Client: The target is a BON domain-containing protein from Rhizobium: MVHEPPITSGGLPEHTHIQKTKDALLETKVAGTLAATPDVHSLDIAVAAQSGVVHLSGSAPDQRQIDKAREVAQSVEGVERVVSRLAVGRMGQH

The starting antibody Fv, numbered sequentially along each chain, is: VH: QVQLQQSDAELVKPGASVKISCKASGYIFTEHNMHWAKQKPEQGLEWIGYIFPDLGSSKYNEKFKGKATLTADKSSSTAYMQLNSLTSEDSAVYFCKRHSLRHWGQGTTLTVSS VL: DIQMTQSPASLSVSVGETVTITCRASENINNDLAWYQQKQGKSPQLLVYAAKFLADGVPSRFSGSGSGTQYSLKINSLQSEDFGSYYCQHSYNYPYTFGGGTRLEIK

Folding the sequences together gives this model.
């Protein structure tokens, strides 16, 4: 028998699973959209989603690509807000 | 609590320009794209484009390039759409919307009358 | 441009029936699809995003499904407040085109 989590009103396990599924799909969708964007080098960008808020972390080659990543992530259906912690990567790295 | 309040209906003559406003409240205006759509009776909905207010960058449906110009004023949390060289084909209801938001702006009726 | 073909164009049904509205894209849109409801004289409202997720406050009698080029909106146990027009819209690439709409009339 699976131990039920502590529950307050509105905290059903089913609601938690649905939200985790939504967030996981949203992460995948945003990551895929970034990867498909020609002006964004997405290999060093990590995407996390929680309750429709998308967090971008890692690095990009310059500020223009950071700005483009934010704009593109905003366009994905289901995204409520984008929080960027992206930093410009080091110049000349191979 | 999130609200998109559009400017009042406009009655204008052909050849004129009009600027429709969409004032946002209840969220951080600069963190979300603002989209615009056109609806004519019997012709359905058309996507015009969006603006990202934080950067002032925009993307247009090619059909509306030259017709529509999207801008945003961060200090007043207001998005604008200017429509130029108006003809009777521009008579429609125009909506602003934010994706993921259930309710759109209330619509602004534009009537271009010769 | 991706064309969105919506069917039926109109439908008359009774309260309590189940309704399915379809939207076909001219090419794969990878579940980048929203459904909107518009009541007479009102602005559209988001019902479904990403093909299958309900927007906040939307009753569970609504559901979205599909993949690739074929998508559906289903309304179980139709209620009197469900009449109006329904539109799909893709967001896969620019421009973000709408379907032609479905007018749902309740007998």
């Amino acid at each position: 028998m699976v131990h039920e989590p502590p529950i307050t009103s509105g905290g059903l396990p089913e609601h938690t699973h649905i939200q985790k599924t939504k967030d996981a799909l949203l992460e995948t969708k945003v990551a895929g959209t970034l990867a498909a964007t020609p002006d964004v080098h997405s290999l060093d960008i990590a995407v996390a989603a929680q309750s429709g808020v998308v967090h971008l972390s890692g690095s990009a080659p310059d500020q223009r690509q950071i700005d483009k990543a934010r704009e593109v992530a905003q366009s994905v259906e289901g995204v409520e807000r984008v929080v960027s912690r992206l930093a410009v990567g080091r110049m000349g790295q191979h | 609590q999130v609200q998109l309040q559009q400017s009042d209906a406009e009655l204008v003559k052909p050849g004129a320009s009009v600027k429709i406003s969409c004032k946002a409240s209840g969220y951080i205006f600069t963190e979300h794209n603002m989209h615009w759509a056109k609806q004519k009776p019997e012709q359905g909905l058309e996507w015009i484009g969006y603006i990202f207010p934080d950067l002032g960058s925009s993307k247009y449906n090619e059909k509306f390039k030259g017709k529509a110009t999207l801008t945003a004023d961060k200090s007043s949390s207001t998005a604008y759409m200017q429509l130029n060289s108006l003809t009777s084909e521009d008579s429609a209801v125009y909506f602003c919307k934010r994706h993921s938001l259930r309710h759109w702006g209330q619509g602004t009726t534009l009537t271009v009358s010769s | 441009d991706i064309q969105m073909t919506q069917s039926p164009a109109s439908l008359s049904v009774s309260v309590g029936e189940t309704v399915t509205i379809t939207c076909r894209a001219s090419e794969n849109i990878n579940n980048d699809l929203a459904w909107y409801q518009q009541k007479q004289g009102k602005s559209p409202q988001l019902l479904v995003y990403a093909a299958k997720f309900l927007a906040d406050g939307v009753p569970s009698r609504f559901s979205g499904s599909g993949s690739g080029t074929q998508y559906s909106l289903k309304i179980n146990s139709l209620q009197s407040e469900d009449f109006g027009s329904y539109y799909c819209q893709h967001s896969y690439n620019y421009p973000y085109t709408f379907g032609g709409g479905t007018r749902l009339e309740i007998k």

Consultant: The structures and binding effects here are all computed, so treat them as a model's plausible estimates rather than measurements.

Client: What does VL Y92H, in CDR-L3, do?

Consultant: The mutant ranks about level with the start, which remains the working design. Neither tyrosine nor histidine holds a steady contact with the target here, and VH H32 loses touch with the target's R81 at no evident cost.

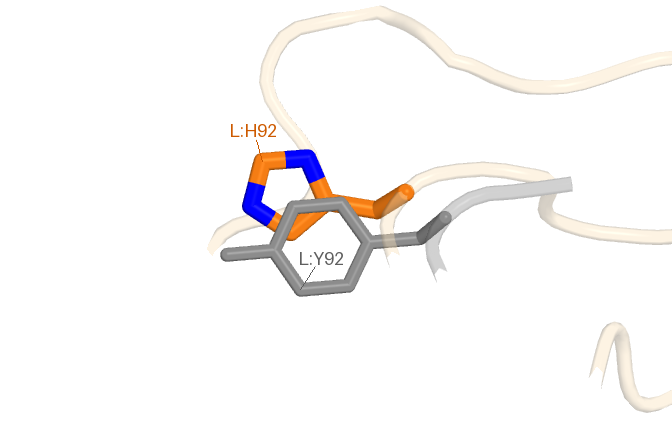
VL Y92H has no target residue near enough to draw; close-ups show old side chains in gray, new ones in orange and target residues in blue. Only one of the repeated predictions is pictured each time, with dashes for its possible hydrogen bonds; the text follows the consensus of the predictions, so the two can differ.

Client: And VL D32W, in CDR-L1?

Consultant: It comes out ahead in the prediction and becomes the working design. Aspartate forms a salt bridge with K29, on a target helix. Tryptophan gives that up but still lies against the lysine, whose long hydrocarbon stem probably suits a broad ring. The VL Y92 backbone also gains a hydrogen bond to K29, and VL F53 reaches the target's I18.

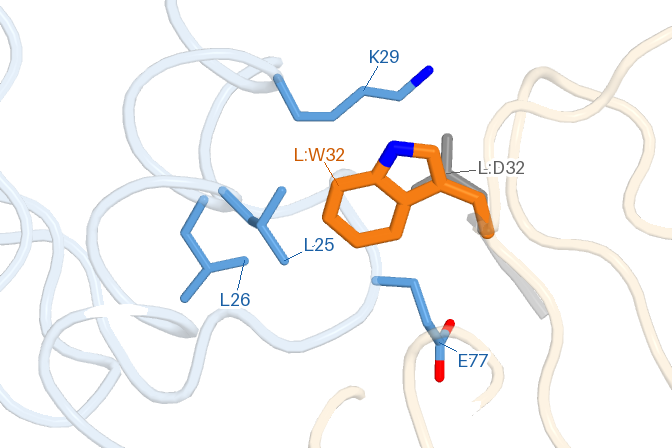
VL D32W beside target L25, L26, K29 and E77, with the old binder overlaid on the new pose.

Client: What about VH N33L, in CDR-H1?

Consultant: The prediction is essentially unchanged, so asparagine stays. Leucine keeps the contact with the target's Q74 and adds S75, while VL W32 picks up E77. These extra contacts bring no evident benefit.

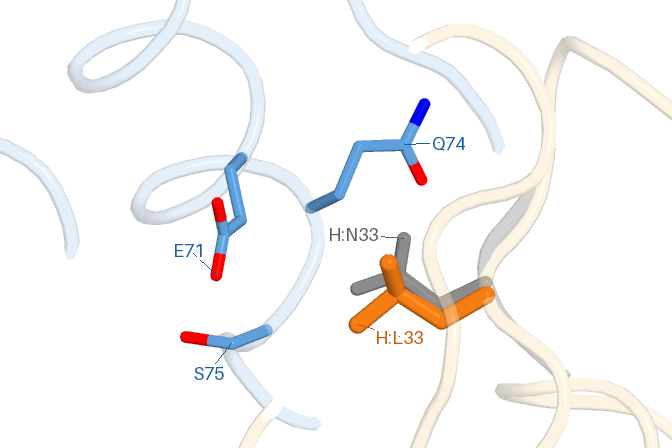
VH N33L with target E71, Q74 and S75.

Client: How does VL Y96W, in CDR-L3, fare?

Consultant: That is a predicted gain, and it is carried forward. Tyrosine only grazes the target's S75, whereas tryptophan rests against E77 in the following loop, as VL W32 now does too. The larger ring seems to cover that loop better, although VL Y49 loses E77 and G78, and VL F53 loses L25.

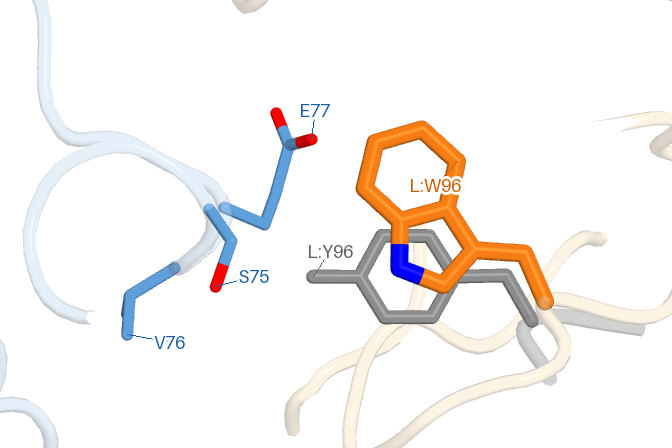
VL Y96W with target S75, V76 and E77.

Client: Suppose we make VH Y50R, in CDR-H2?

Consultant: The mutant is a much poorer predicted binder. Tyrosine hydrogen-bonds to the target's E71 and sits against both E71 and S75 on their helix. Arginine offers a salt bridge to E71, and VH N33 gains a hydrogen bond to the Q74 backbone, but apparently neither replaces the ring's close fit.

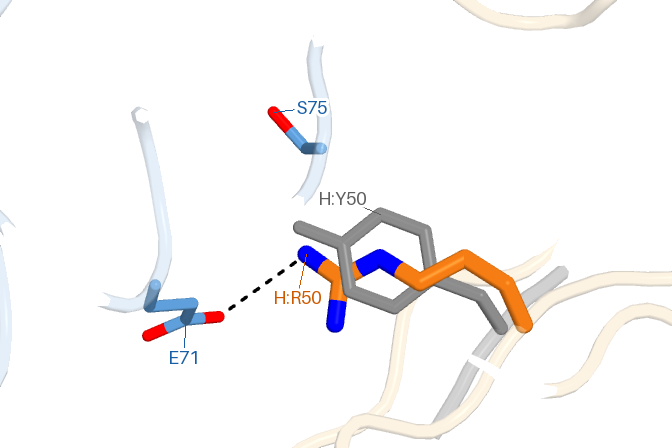
VH Y50R with target E71 and S75.

Client: And VH Y50H?

Consultant: It ranks lower, so tyrosine stays. Histidine makes no steady target contact, and VL Y94 loses its hold on the target's S75, despite new VL contacts with T21, V76 and G78. Both substitutions suggest that this position needs tyrosine's combination of reach, flat surface and hydroxyl.

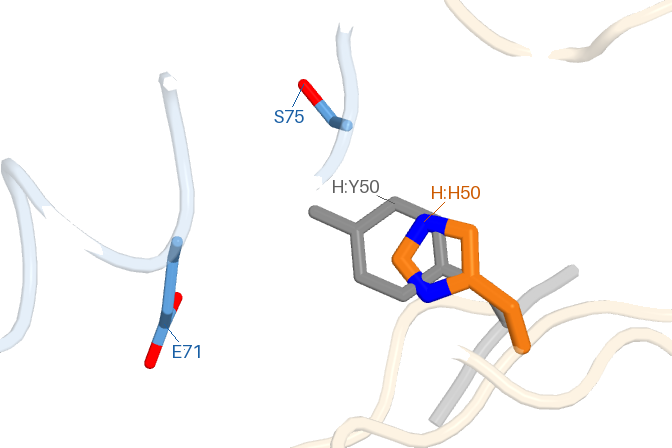
VH Y50H with target E71 and S75.

Client: What happens with VH S100T, in CDR-H3?

Consultant: The model sees no real difference, and serine is retained. Serine just brushes the target's E80, while threonine hydrogen-bonds to it and nestles against V79 and E80. The loop accommodates the added methyl group without rewarding it.

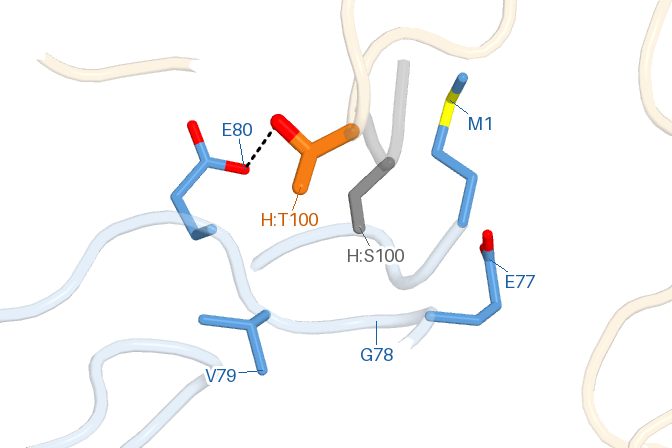
VH S100T near target M1 and E77 through E80.

Client: And its neighbor, VH L101G?

Consultant: This mutant is more likely to bind, by the model, and becomes the working design. Leucine has no steady target contact, and glycine only skims the target's E80. VH S100 settles against E80, while VH R98 loses its salt bridge to it. The contacts don't readily explain the gain; perhaps glycine lets CDR-H3 adopt a more suitable shape.

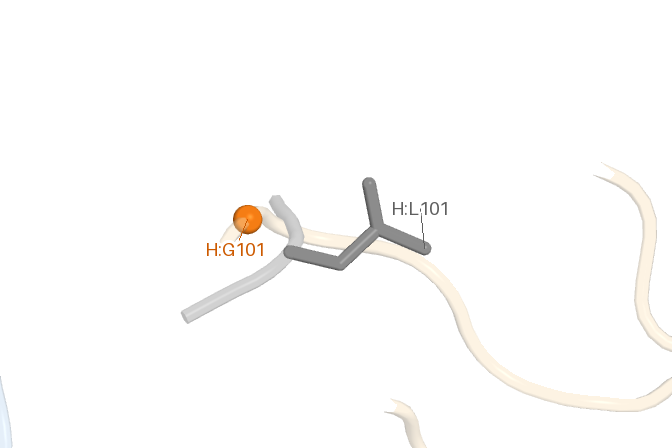
VH L101G, with no target residue close enough to show.

Client: What if we revert with VL W32D?

Consultant: It comes out behind in the prediction, so tryptophan stays. The salt bridge to the target's K29 returns, but this position's contact with E77 goes, as does the hydrogen bond from the VL Y92 backbone to K29. A ring spanning K29 and E77 appears to be worth more than the charge pair.

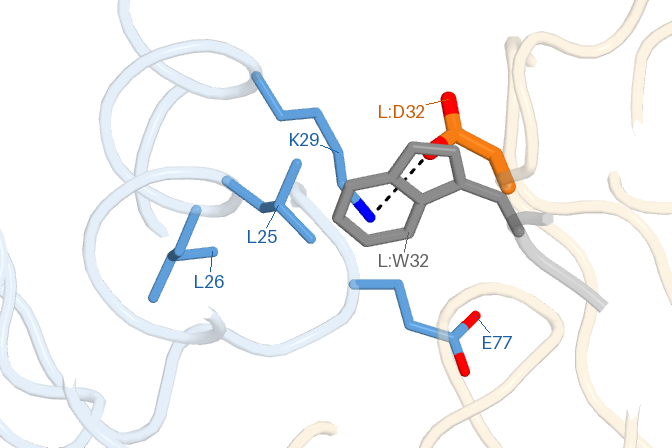
VL W32D with target L25, L26, K29 and E77.

Client: How about VL F53V, in CDR-L2?

Consultant: A predicted loss, and we keep phenylalanine. Its ring lies against I18 and K22 on the target helix, where valine is probably too short to reach. Valine makes no steady contact and the pose shifts, with VL Y92 now leaning on K29.

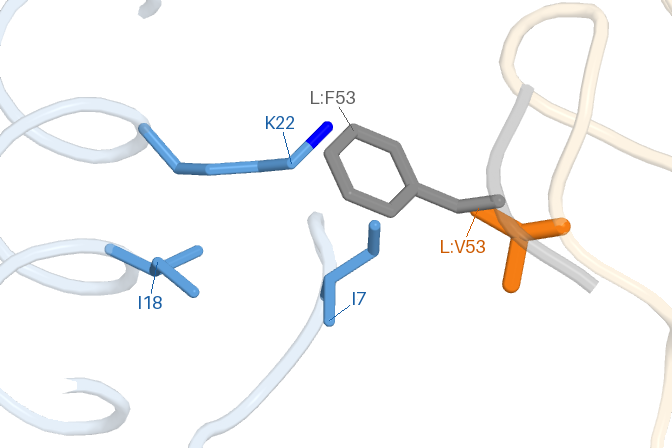
VL F53V with target I7, I18 and K22.

Client: What do VH L55H and VH S58R do together in CDR-H2?

Consultant: The pair ranks far lower and is dropped. In the working design, L55 touches the target's D67 and S58 is only just within reach of E71. The mutant has no reliable predicted pose, so I can't describe its contacts or assign the loss to either substitution.

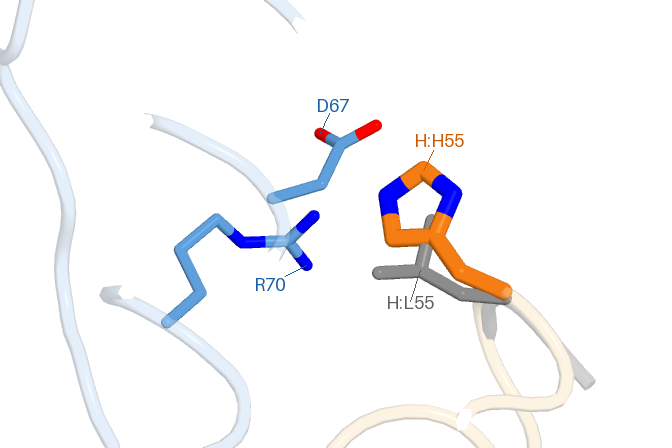
VH L55H near target D67 and R70, with the mutant overlaid on the earlier design's pose.

Client: And VL W32Q?

Consultant: By the model, it is much less likely to bind. Tryptophan spans the target's K29 and E77, but glutamine makes only glancing contact with K29. It offers neither tryptophan's surface nor aspartate's charge, which may explain why it fares worst of these residues.

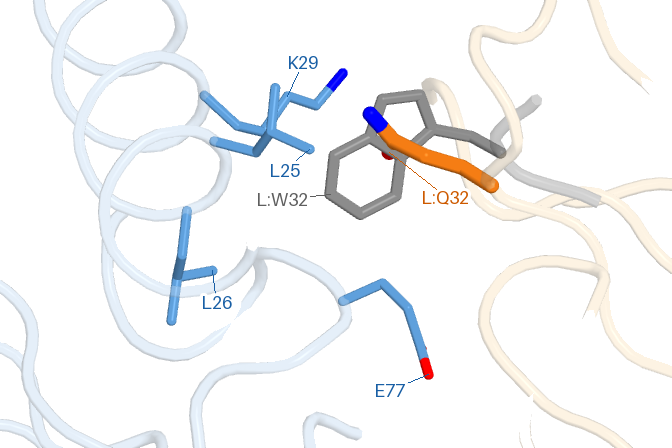
VL W32Q with target L25, L26, K29 and E77.

Client: What does VL S91Q, in CDR-L3, give?

Consultant: A large predicted loss, so serine remains. Both side chains sit against the target's E77, and the contacts alone don't account for the drop. Glutamine may simply be too bulky for the space.

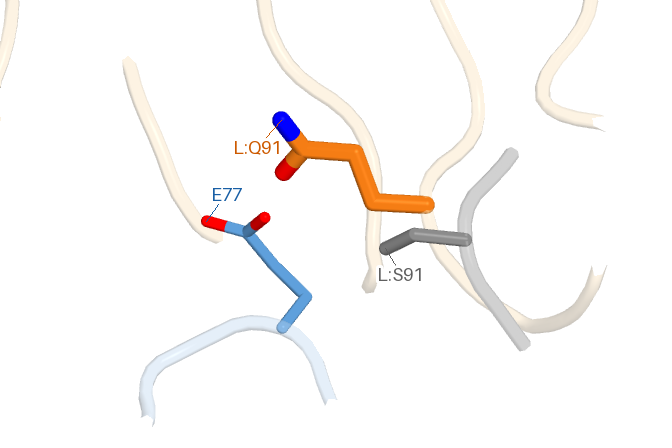
VL S91Q beside target E77.

Client: And VH N33V?

Consultant: It is a poorer predicted binder, and asparagine stays. Asparagine lightly touches the target's E71, Q74 and S75, while valine presses on Q74 alone. The loss comes despite regained salt bridges, from VH E31 to R81 and from VH R98 to E80. Since leucine is tolerated in an earlier design, valine's branching next to the backbone is a likelier cause than its hydrophobicity.

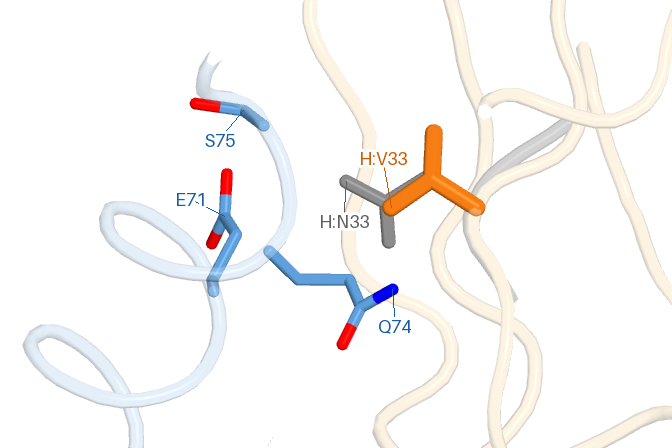
VH N33V with target E71, Q74 and S75.

Client: What about VL Y49S, in the framework, combined with VL Y92H?

Consultant: Together they rank higher and form the new working design. Serine gives up Y49's hydrogen bond and close contact with the target's K22. H92 keeps the backbone hydrogen bond to K29 and adds one from its side chain. That bond could help, but Y92H alone is neutral in the starting design and Y49S is never tried alone, so neither can take the credit.

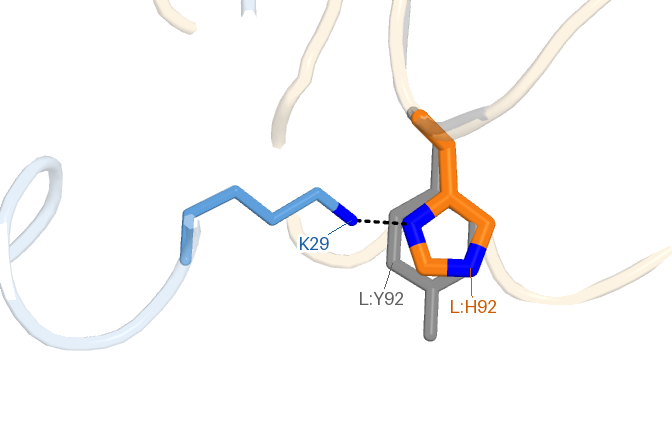
VL Y92H beside target K29.

Client: How does VL S91D fare?

Consultant: It falls far behind in the prediction and is not kept. Aspartate touches the target's E77 as serine does, but brings negative charges together, and new contacts from VL W32 and F53 to L25 don't compensate. Repulsion probably contributes, though neutral glutamine also does badly, so size may matter too.

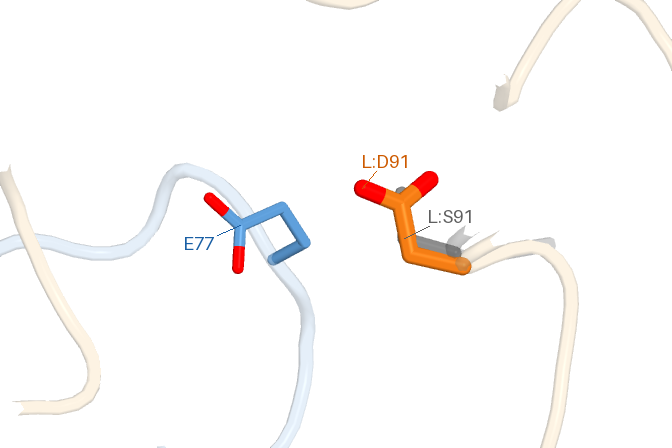
VL S91D beside target E77.

Client: Which design is best overall?

Consultant: The one carrying VH L101G with VL D32W, Y49S, Y92H and Y96W. It ranks far above the start and has a confidently predicted interface: VH: QVQLQQSDAELVKPGASVKISCKASGYIFTEHNMHWAKQKPEQGLEWIGYIFPDLGSSKYNEKFKGKATLTADKSSSTAYMQLNSLTSEDSAVYFCKRHSGRHWGQGTTLTVSS VL: DIQMTQSPASLSVSVGETVTITCRASENINNWLAWYQQKQGKSPQLLVSAAKFLADGVPSRFSGSGSGTQYSLKINSLQSEDFGSYYCQHSHNYPWTFGGGTRLEIK

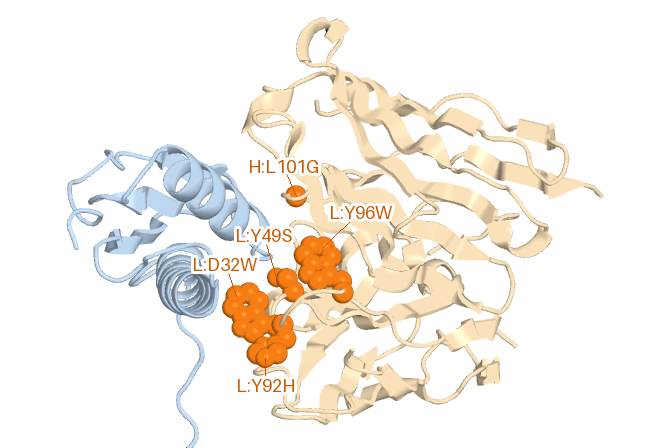
The final complex, with the target in pale blue, the binder in pale orange and the side chains that differ from the start as orange spheres.

Client: So what does this target want from a binder?

Consultant: The predictions favor aromatic rings fitted to its charged and polar surface. Along the target helix from D67 to S75, they favor tyrosine at VH 50, against E71 and S75. Around it, VH F52 covers R70, E71 and Q74, VH D54 pairs with R70, and VL Y94 holds S75. VH H99 and H32 hydrogen-bond to the target backbone at Q74, V76 and E80. Those supporting residues are never varied, so their importance is inferred from contacts alone.

At the target's E77, the model prefers tryptophans at VL 32 and 96 and a small, uncharged serine at VL 91. On the other helix, it favors W32 against K29 and phenylalanine at VL 53 against I18 and K22. Glycine at VH 101 also helps in the prediction, as does VL S49 paired with H92.

The predictions argue against trading these rings for salt bridges or smaller side chains, putting bulk or negative charge at VL 91, placing valine at VH 33, and combining VH L55H with S58R.